A nanobody against archaeal ribosomal protein S17

The surface this binder covers combines several beta strands, where hydrophobic side chains lie among charged ones, with neighboring loops and the target's N-terminal stretch. It belongs to 30S ribosomal protein S17 from Archaea.

Target sequence: MLKMENIKTRGRTFKGIVVSDKAQRTVTVEWNRRVYVPKYERYQKKRSKVKAHNPEEIDAKEGDEVIIKECRPISKTKKFIVVEVIK

Starting nanobody: QVQLVETGGGLVQPGGSLRLSCTASGFLFGYFPMHWVRQAPGKGLEWLSSISDEGDETSYADSVKGRFTISRDNAKNTLYLQMNSLQPDDTAVYFCAREDLSTPDPDAYYWGQGTQVTVSS

Modelled complex:
């Protein structure tokens, strides 16, 4: 078991499901997240959906669970890249 | 297949220097922070240094700060550790590591087989 004292935090990554892979080298990835709502003093379920670049060496497909990472904008709507497919 | 292969270890005299390399394959290296850890004989793992995905942020354990320098070359999928002013206490197997994001366990990592560094007269 590894015990690390000063591990630098991970970059901004998210785990989600590919819900569309119809565009060339682009996938749409969706995940659920919980957002604190101060008015109700509780968390509320929110759904996030973004377009991500799908590198040829990754080639994620609809239904895949993937890890996406925020990157410099590739286009106006594409600010994420798929970095890994989980199974 | 995430693979990490450490090289560059060896025998060095006290006060000497050594540069370790970690060659990565099976993932998009330039999108992941990377780490160096070591394990001295009979001891647990000790974190040494971390570097951000683009290489613009680094951090070090107090025990190596000022002596060790982490760097990366994303075009070559390679992580480096420059070790200066080595002392016998630095004798250990050195590993590079990447977080395993497929599991919710925040302490899950991929690592290589390690490379032995021995500092002795």

Every structure and outcome here comes from computer prediction, with nothing measured in a laboratory. Numbering is sequential along each chain and follows no antibody scheme.

At the start, the binder's first binding loop, CDR1, gathers Leu28, Tyr31 and Phe32 around target Val83, while framework residues cover target Leu2 and Met4. CDR2 and CDR3 add salt bridges and further packing. Each variant is made from, and compared with, the best design so far, called the reference.

Q: If the binder carried D53Q and R98N, would its predicted binding get stronger?

A: No, it is predicted to weaken sharply. In the reference, Asp53 in CDR2 forms a salt bridge with target Lys69, and Arg98 in CDR3 forms one with target Glu84. Neutral amides cannot preserve these charge pairs, which may be why the variant cannot be placed reliably on the target.

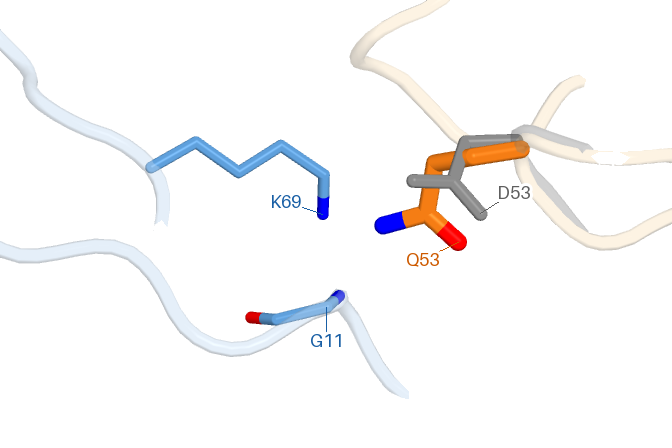
D53Q overlaid on the reference pose near target Gly11 and Lys69, with the old side chain gray, the new one orange and target residues blue. Dashes in these pictures mark polar contacts in a single prediction; a bond that most other predictions lack is treated as absent in the text.

Q: Is it true that D53E and R98Y would leave predicted binding unaffected?

A: No, predicted binding drops steeply, and no dependable binding arrangement emerges. Glutamate keeps the negative charge that faces target Lys69, so suspicion falls on the lost bridge to target Glu84, though the longer acid may also fit poorly.

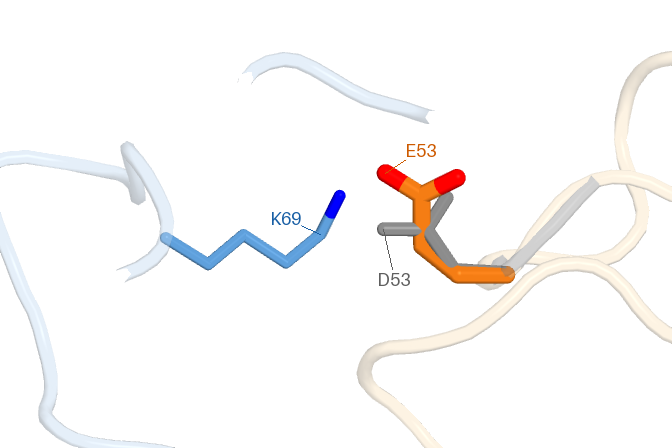
D53E overlaid on the reference pose beside target Lys69.

Q: What happens to predicted affinity when L28I, D53Y and R98N are introduced?

A: Predicted affinity falls a long way. Binder Leu28 normally rests against target Glu57, Ile58 and Val83, and the variant's contacts are uncertain. Isoleucine remains hydrophobic but changes shape, an effect that cannot be separated from removing both salt-bridging charges.

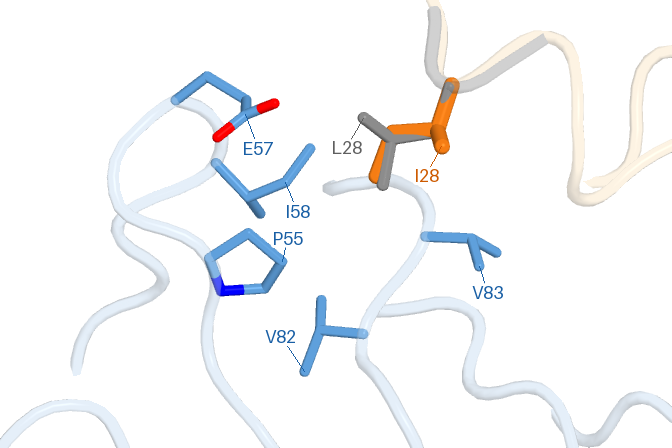
L28I overlaid on the reference pose among target Pro55, Glu57, Ile58, Val82 and Val83.

Q: In which direction should F27N, Y31Q and S102M shift predicted affinity?

A: Downward; a large drop is expected. In the reference, Phe27 grazes target Glu84, Tyr31 lies across target Lys69, Ile81 and Val83, and Ser102 in CDR3 meets target Ile86. The new complex is unresolved, but trading CDR1's aromatic rings for polar amides plausibly costs hydrophobic coverage.

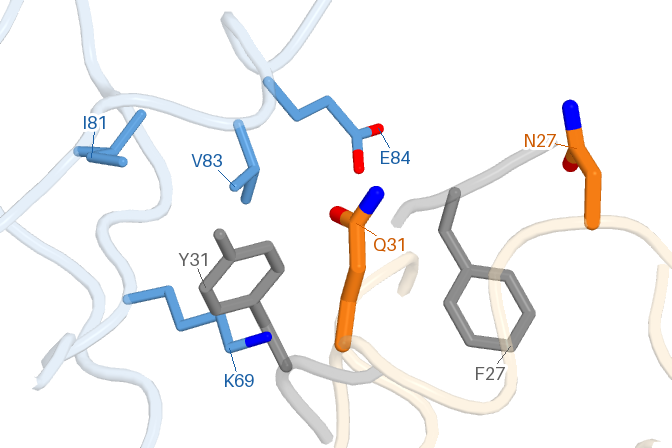
Y31Q and F27N with target Lys69, Ile81, Val83 and Glu84.

Q: Would a binder carrying L28Y, F32I and S102D be predicted to bind more strongly?

A: No, it is predicted to bind far more weakly, with no trustworthy pose. Binder Leu28 and Phe32 both touch target Val83 in the reference, so reshaping them may spoil a close fit. Aspartate also brings a charge to the position facing hydrophobic target Ile86.

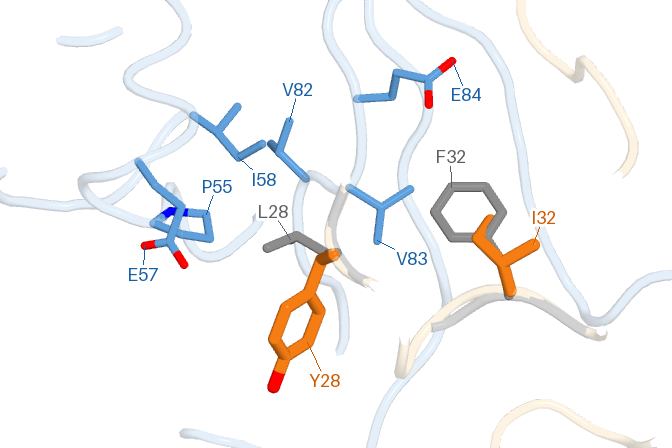
L28Y and F32I overlaid on the reference pose with target Pro55, Glu57, Ile58, Val82, Val83 and Glu84.

Q: Would S59E, L101E and Y109W leave modelled binding as it is?

A: No, modelled binding drops greatly. Ser59 in CDR2 has no regular partner, while CDR3's Leu101 and Tyr109 cover target Ile67 and Met4, respectively. The variant's placement is uncertain, but a carboxylate is probably a poor substitute for leucine against an isoleucine.

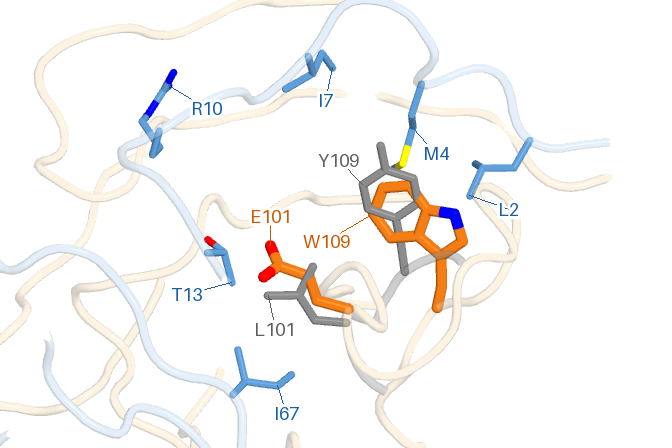
L101E and Y109W with target Leu2, Met4, Ile7, Arg10, Thr13 and Ile67.

Q: How does computed affinity respond to P104D and D107G?

A: Computed affinity rises, and this variant becomes the reference. Neither CDR3 position has a lasting target contact beforehand. Asp104 now forms a salt bridge with target Lys15, while Gly107 remains unengaged. The added charge pair is a reasonable explanation, although both mutations could also make the loop more flexible.

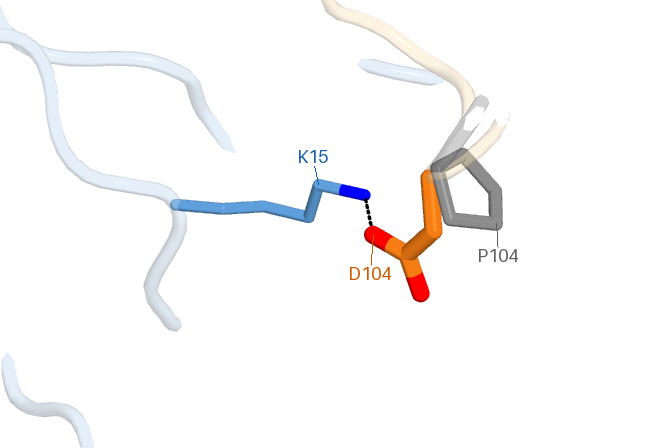
P104D beside target Lys15.

Q: Which way do Y31A, F32W and S52E move expected affinity?

A: Downward; expected affinity declines. Binder Ala31 keeps target Val83 and makes a backbone hydrogen bond to target Lys69, but loses the ring's packing against that lysine and target Ile81. Binder Trp32 extends to target Ile67 and Glu84, and Glu52 in CDR2 hydrogen-bonds to the backbone of target Thr9 and Arg10. Other polar contacts appear, while binder Pro33 and Val37 release target Thr9 and Met4. The gains apparently fail to repay the lost packing.

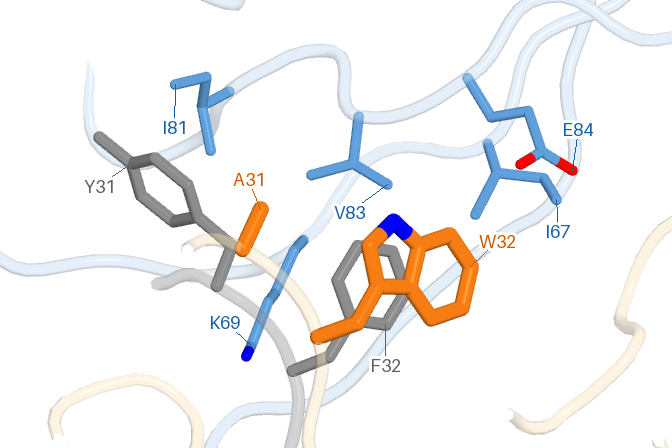
Y31A and F32W with target Ile67, Lys69, Ile81, Val83 and Glu84.

Q: If the binder carried Y31A, S52D and Y109W, would modelled binding strengthen?

A: No, modelled binding weakens instead. Binder Asp52 gains a salt bridge with target Arg10, and Trp109 reaches target Leu2 as well as Met4. Yet binder Ala31 again gives up target Ile81. The missing tyrosine ring is a recurring suspect, though it is not tested alone.

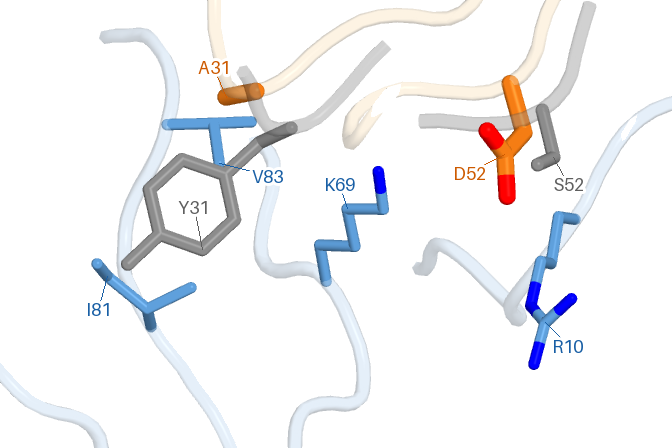
Y31A and S52D with target Arg10, Lys69, Ile81 and Val83.

Q: Is predicted binding indifferent to P33N, S50W and D53Y?

A: No, predicted binding drops. In the reference, CDR1's Pro33 sits against target Thr9 and Arg10, and CDR2's Ser50 skims target Asn6 and Ile7. Tryptophan may crowd that space, and tyrosine cannot keep the salt bridge to target Lys69, but there is no reliable pose to confirm either cause.

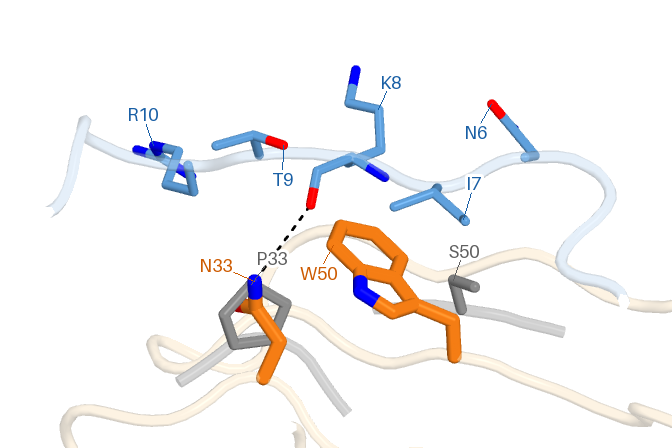
S50W and P33N with target Asn6, Ile7, Lys8, Thr9 and Arg10.

Q: What happens to expected affinity with D56G and A108S?

A: Expected affinity holds steady, and the reference stays. Neither position, in CDR2 and CDR3 respectively, engages the target before or after. Binder His35 and Val37 pick up target Met4 and Leu2, without evident benefit.

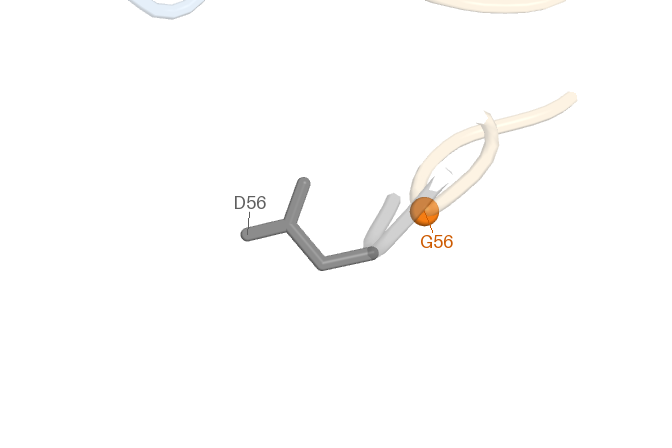
D56G, with no target residue near enough to draw.

Q: In which direction do Y31D and E99D push predicted affinity?

A: Downward; the predicted loss is large, and the binder finds no convincing placement. Glu99 in CDR3 has no consistent target partner to lose. The likelier cause is replacing binder Tyr31 with a small, charged side chain over target Ile81 and Val83, even with positive target Lys69 nearby.

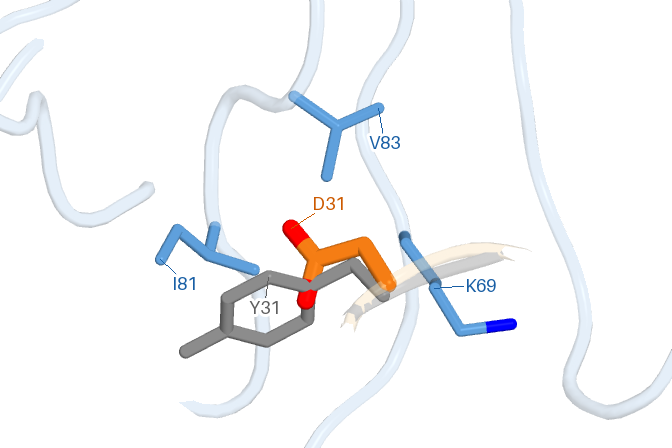
Y31D overlaid on the reference pose with target Lys69, Ile81 and Val83.

Q: Would M34L, E57D and E99P make computed binding stronger?

A: Yes, computed binding strengthens, and all three mutations enter the reference. In CDR2, the shorter Asp57 exchanges a salt bridge with target Lys8 for packing against target Ile7. Leu34 in CDR1 and Pro99 stay off the target, like their predecessors, but may help shape the loops. Elsewhere, binder Tyr31 gains a backbone hydrogen bond to target Lys69, and binder His35 and Val37 meet target Met4 and Leu2. No single mutation can claim the credit.

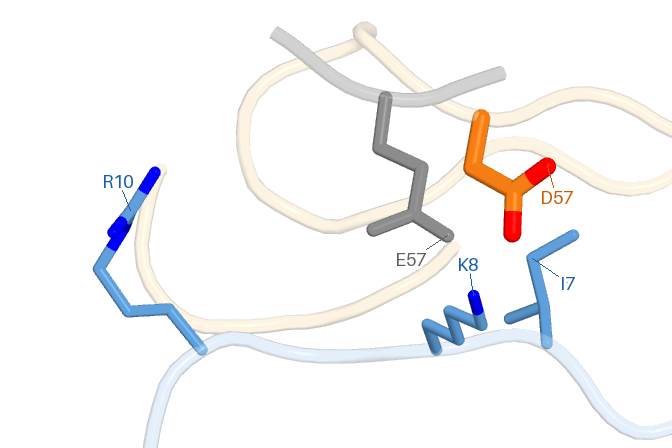
E57D with target Ile7, Lys8 and Arg10.

Q: Is it true that D57N, R98Y and Y109A would leave expected binding unchanged?

A: No, expected binding drops severely, leaving the pose in doubt. In the reference these positions meet target Ile7, Glu84 and Met4, respectively. Losing arginine's salt bridge and tyrosine's cover over the methionine probably matters more than exchanging an acid for an amide of similar size.

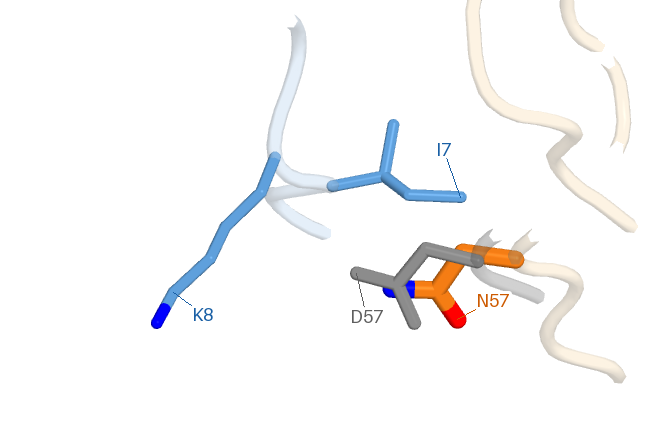
D57N with target Ile7 and Lys8.

Q: What becomes of modelled affinity when E54R and D57E are introduced?

A: Modelled affinity stays about level, so neither is kept. Glu54 in CDR2 has a salt bridge with target Arg10, and arginine retains the packing there while bringing like charges together. Binder Glu57 keeps target Ile7 and adds packing and a hydrogen bond at target Lys8, the latter to its backbone. The effects may cancel, or both may be small.

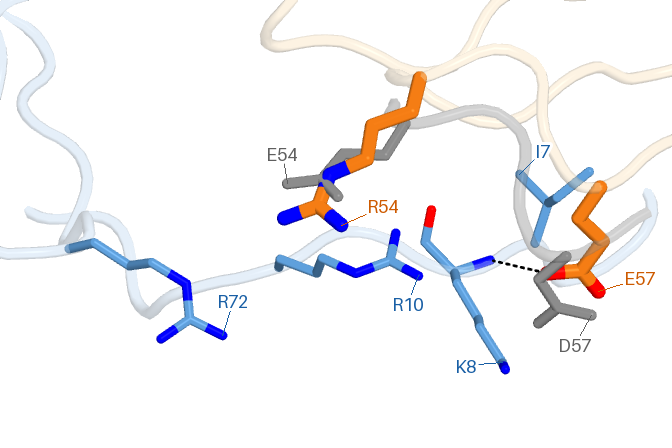
D57E and E54R with target Ile7, Lys8, Arg10 and Arg72.

Q: Which way should E54F and D105Y shift computed affinity?

A: Neither way; computed affinity is essentially unchanged, and the reference stands. Binder Phe54 leans against target Arg10 without the salt bridge, while position 105 in CDR3 remains out of contact. This again suggests that the bridge is dispensable.

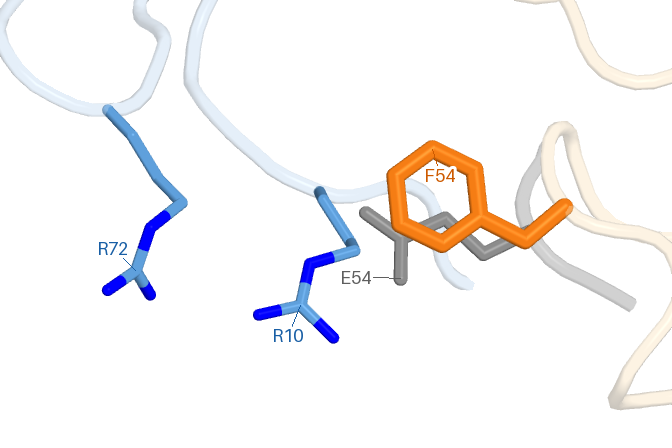
E54F with target Arg10 and Arg72.

Q: If the binder carried L28V, D100H and Y109M, would predicted binding improve?

A: No, predicted binding weakens. The smaller binder Val28 keeps target Ile58 and Val83, gaining a backbone hydrogen bond to the latter, but loses target Ile81. Binder Met109 still covers target Met4, and CDR3 position 100 stays unengaged. Despite new contacts with target Cys71 and Glu84, both the hydrogen bond and the salt bridge to target Lys69 disappear, hinting at a less favorable seating on the strands.

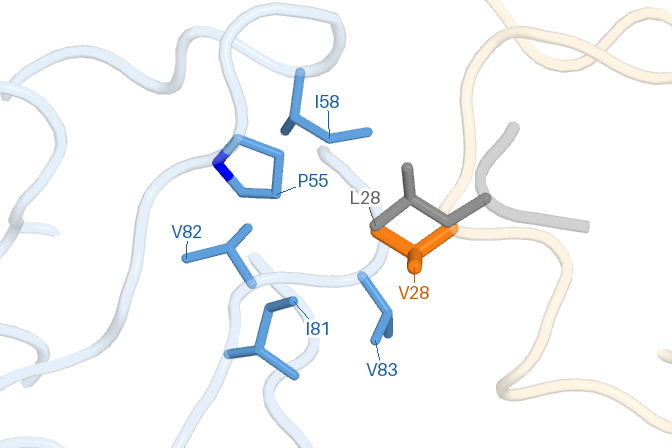
L28V with target Pro55, Ile58, Ile81, Val82 and Val83.

Q: Would S52L, E54G and T58V leave computed binding unaffected?

A: No, computed binding drops. Within CDR2, Leu52 presses against target Lys8 and Thr9 where serine makes only light contact, Gly54 nearly lets go of target Arg10, and Val58 loses a faint touch on target Ile7. Contacts shift elsewhere too, with binder Val37 leaving target Leu2 and Met4. Added bulk may displace the target's N-terminal stretch.

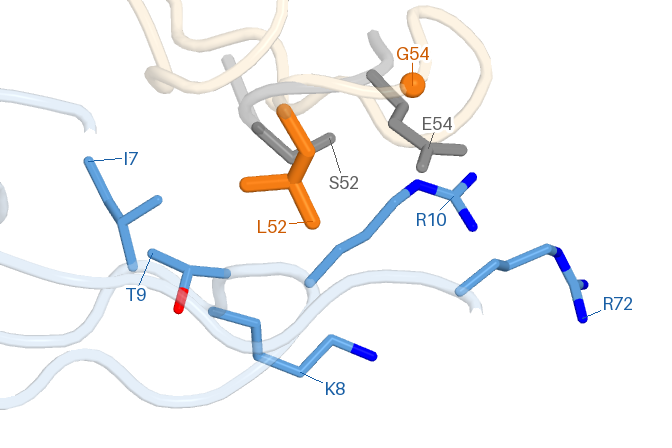
S52L and E54G with target Ile7, Lys8, Thr9, Arg10 and Arg72.

Q: What happens to predicted affinity when G30A, E54F and D56G are introduced?

A: Predicted affinity rises, making this the reference. Ala30 in CDR1 remains off the target, and binder positions 54 and 56 give up their contact with target Arg10. Binder Phe27 settles against target Glu84, and binder Ser52 takes over from Pro33 at target Ile7. These contacts do not clearly explain the gain. E54F and D56G each appear in earlier neutral variants, so alanine may be steadying CDR1, but the combination could equally matter.

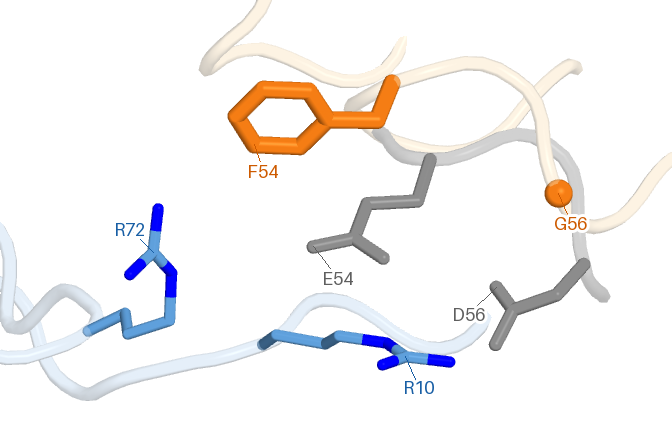
E54F and D56G with target Arg10 and Arg72.

This reference is the best design overall, carrying G30A, M34L, E54F, D56G, E57D, E99P, P104D and D107G. It is predicted to bind far better than the start, with moderate confidence in the modelled interface.

Final nanobody: QVQLVETGGGLVQPGGSLRLSCTASGFLFAYFPLHWVRQAPGKGLEWLSSISDFGGDTSYADSVKGRFTISRDNAKNTLYLQMNSLQPDDTAVYFCARPDLSTDDPGAYYWGQGTQVTVSS

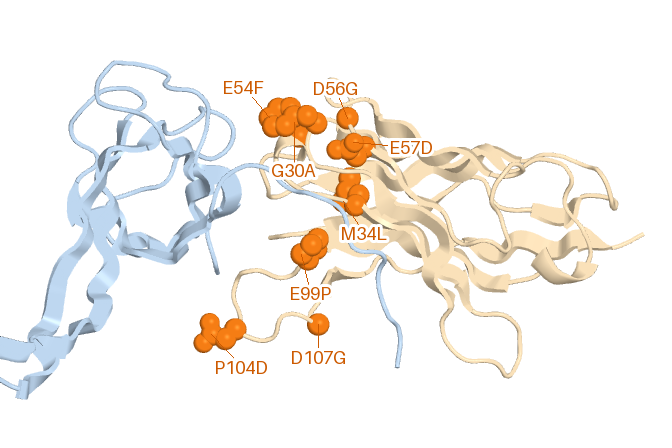
The whole final complex, with the target pale blue, the binder pale orange and side chains that differ from the start as orange spheres.

What, then, does this target want? The predictions favor hydrophobic and aromatic cover around target Ile58, Ile81 and Val83, supplied by binder Leu28, Tyr31 and Phe32, with binder Leu101 over target Ile67. They favor similar cover for target Leu2 and Met4, from framework Val37, Leu45, Trp47 and Trp111 together with CDR3's Tyr109. Around these patches they favor matched charges: binder Asp53 for target Lys69, binder Arg98 for target Glu84, and probably binder Asp104 for target Lys15. Salt bridges to target Lys8 and Arg10 appear optional.

Because the mutations come in groups, advice on any one position is an inference. With that caution, the predictions favor keeping small side chains at binder positions 50 and 52, and they argue against removing the Tyr31 ring, reshaping Leu28 or Phe32, putting a charge at position 101, or neutralizing Asp53 and Arg98.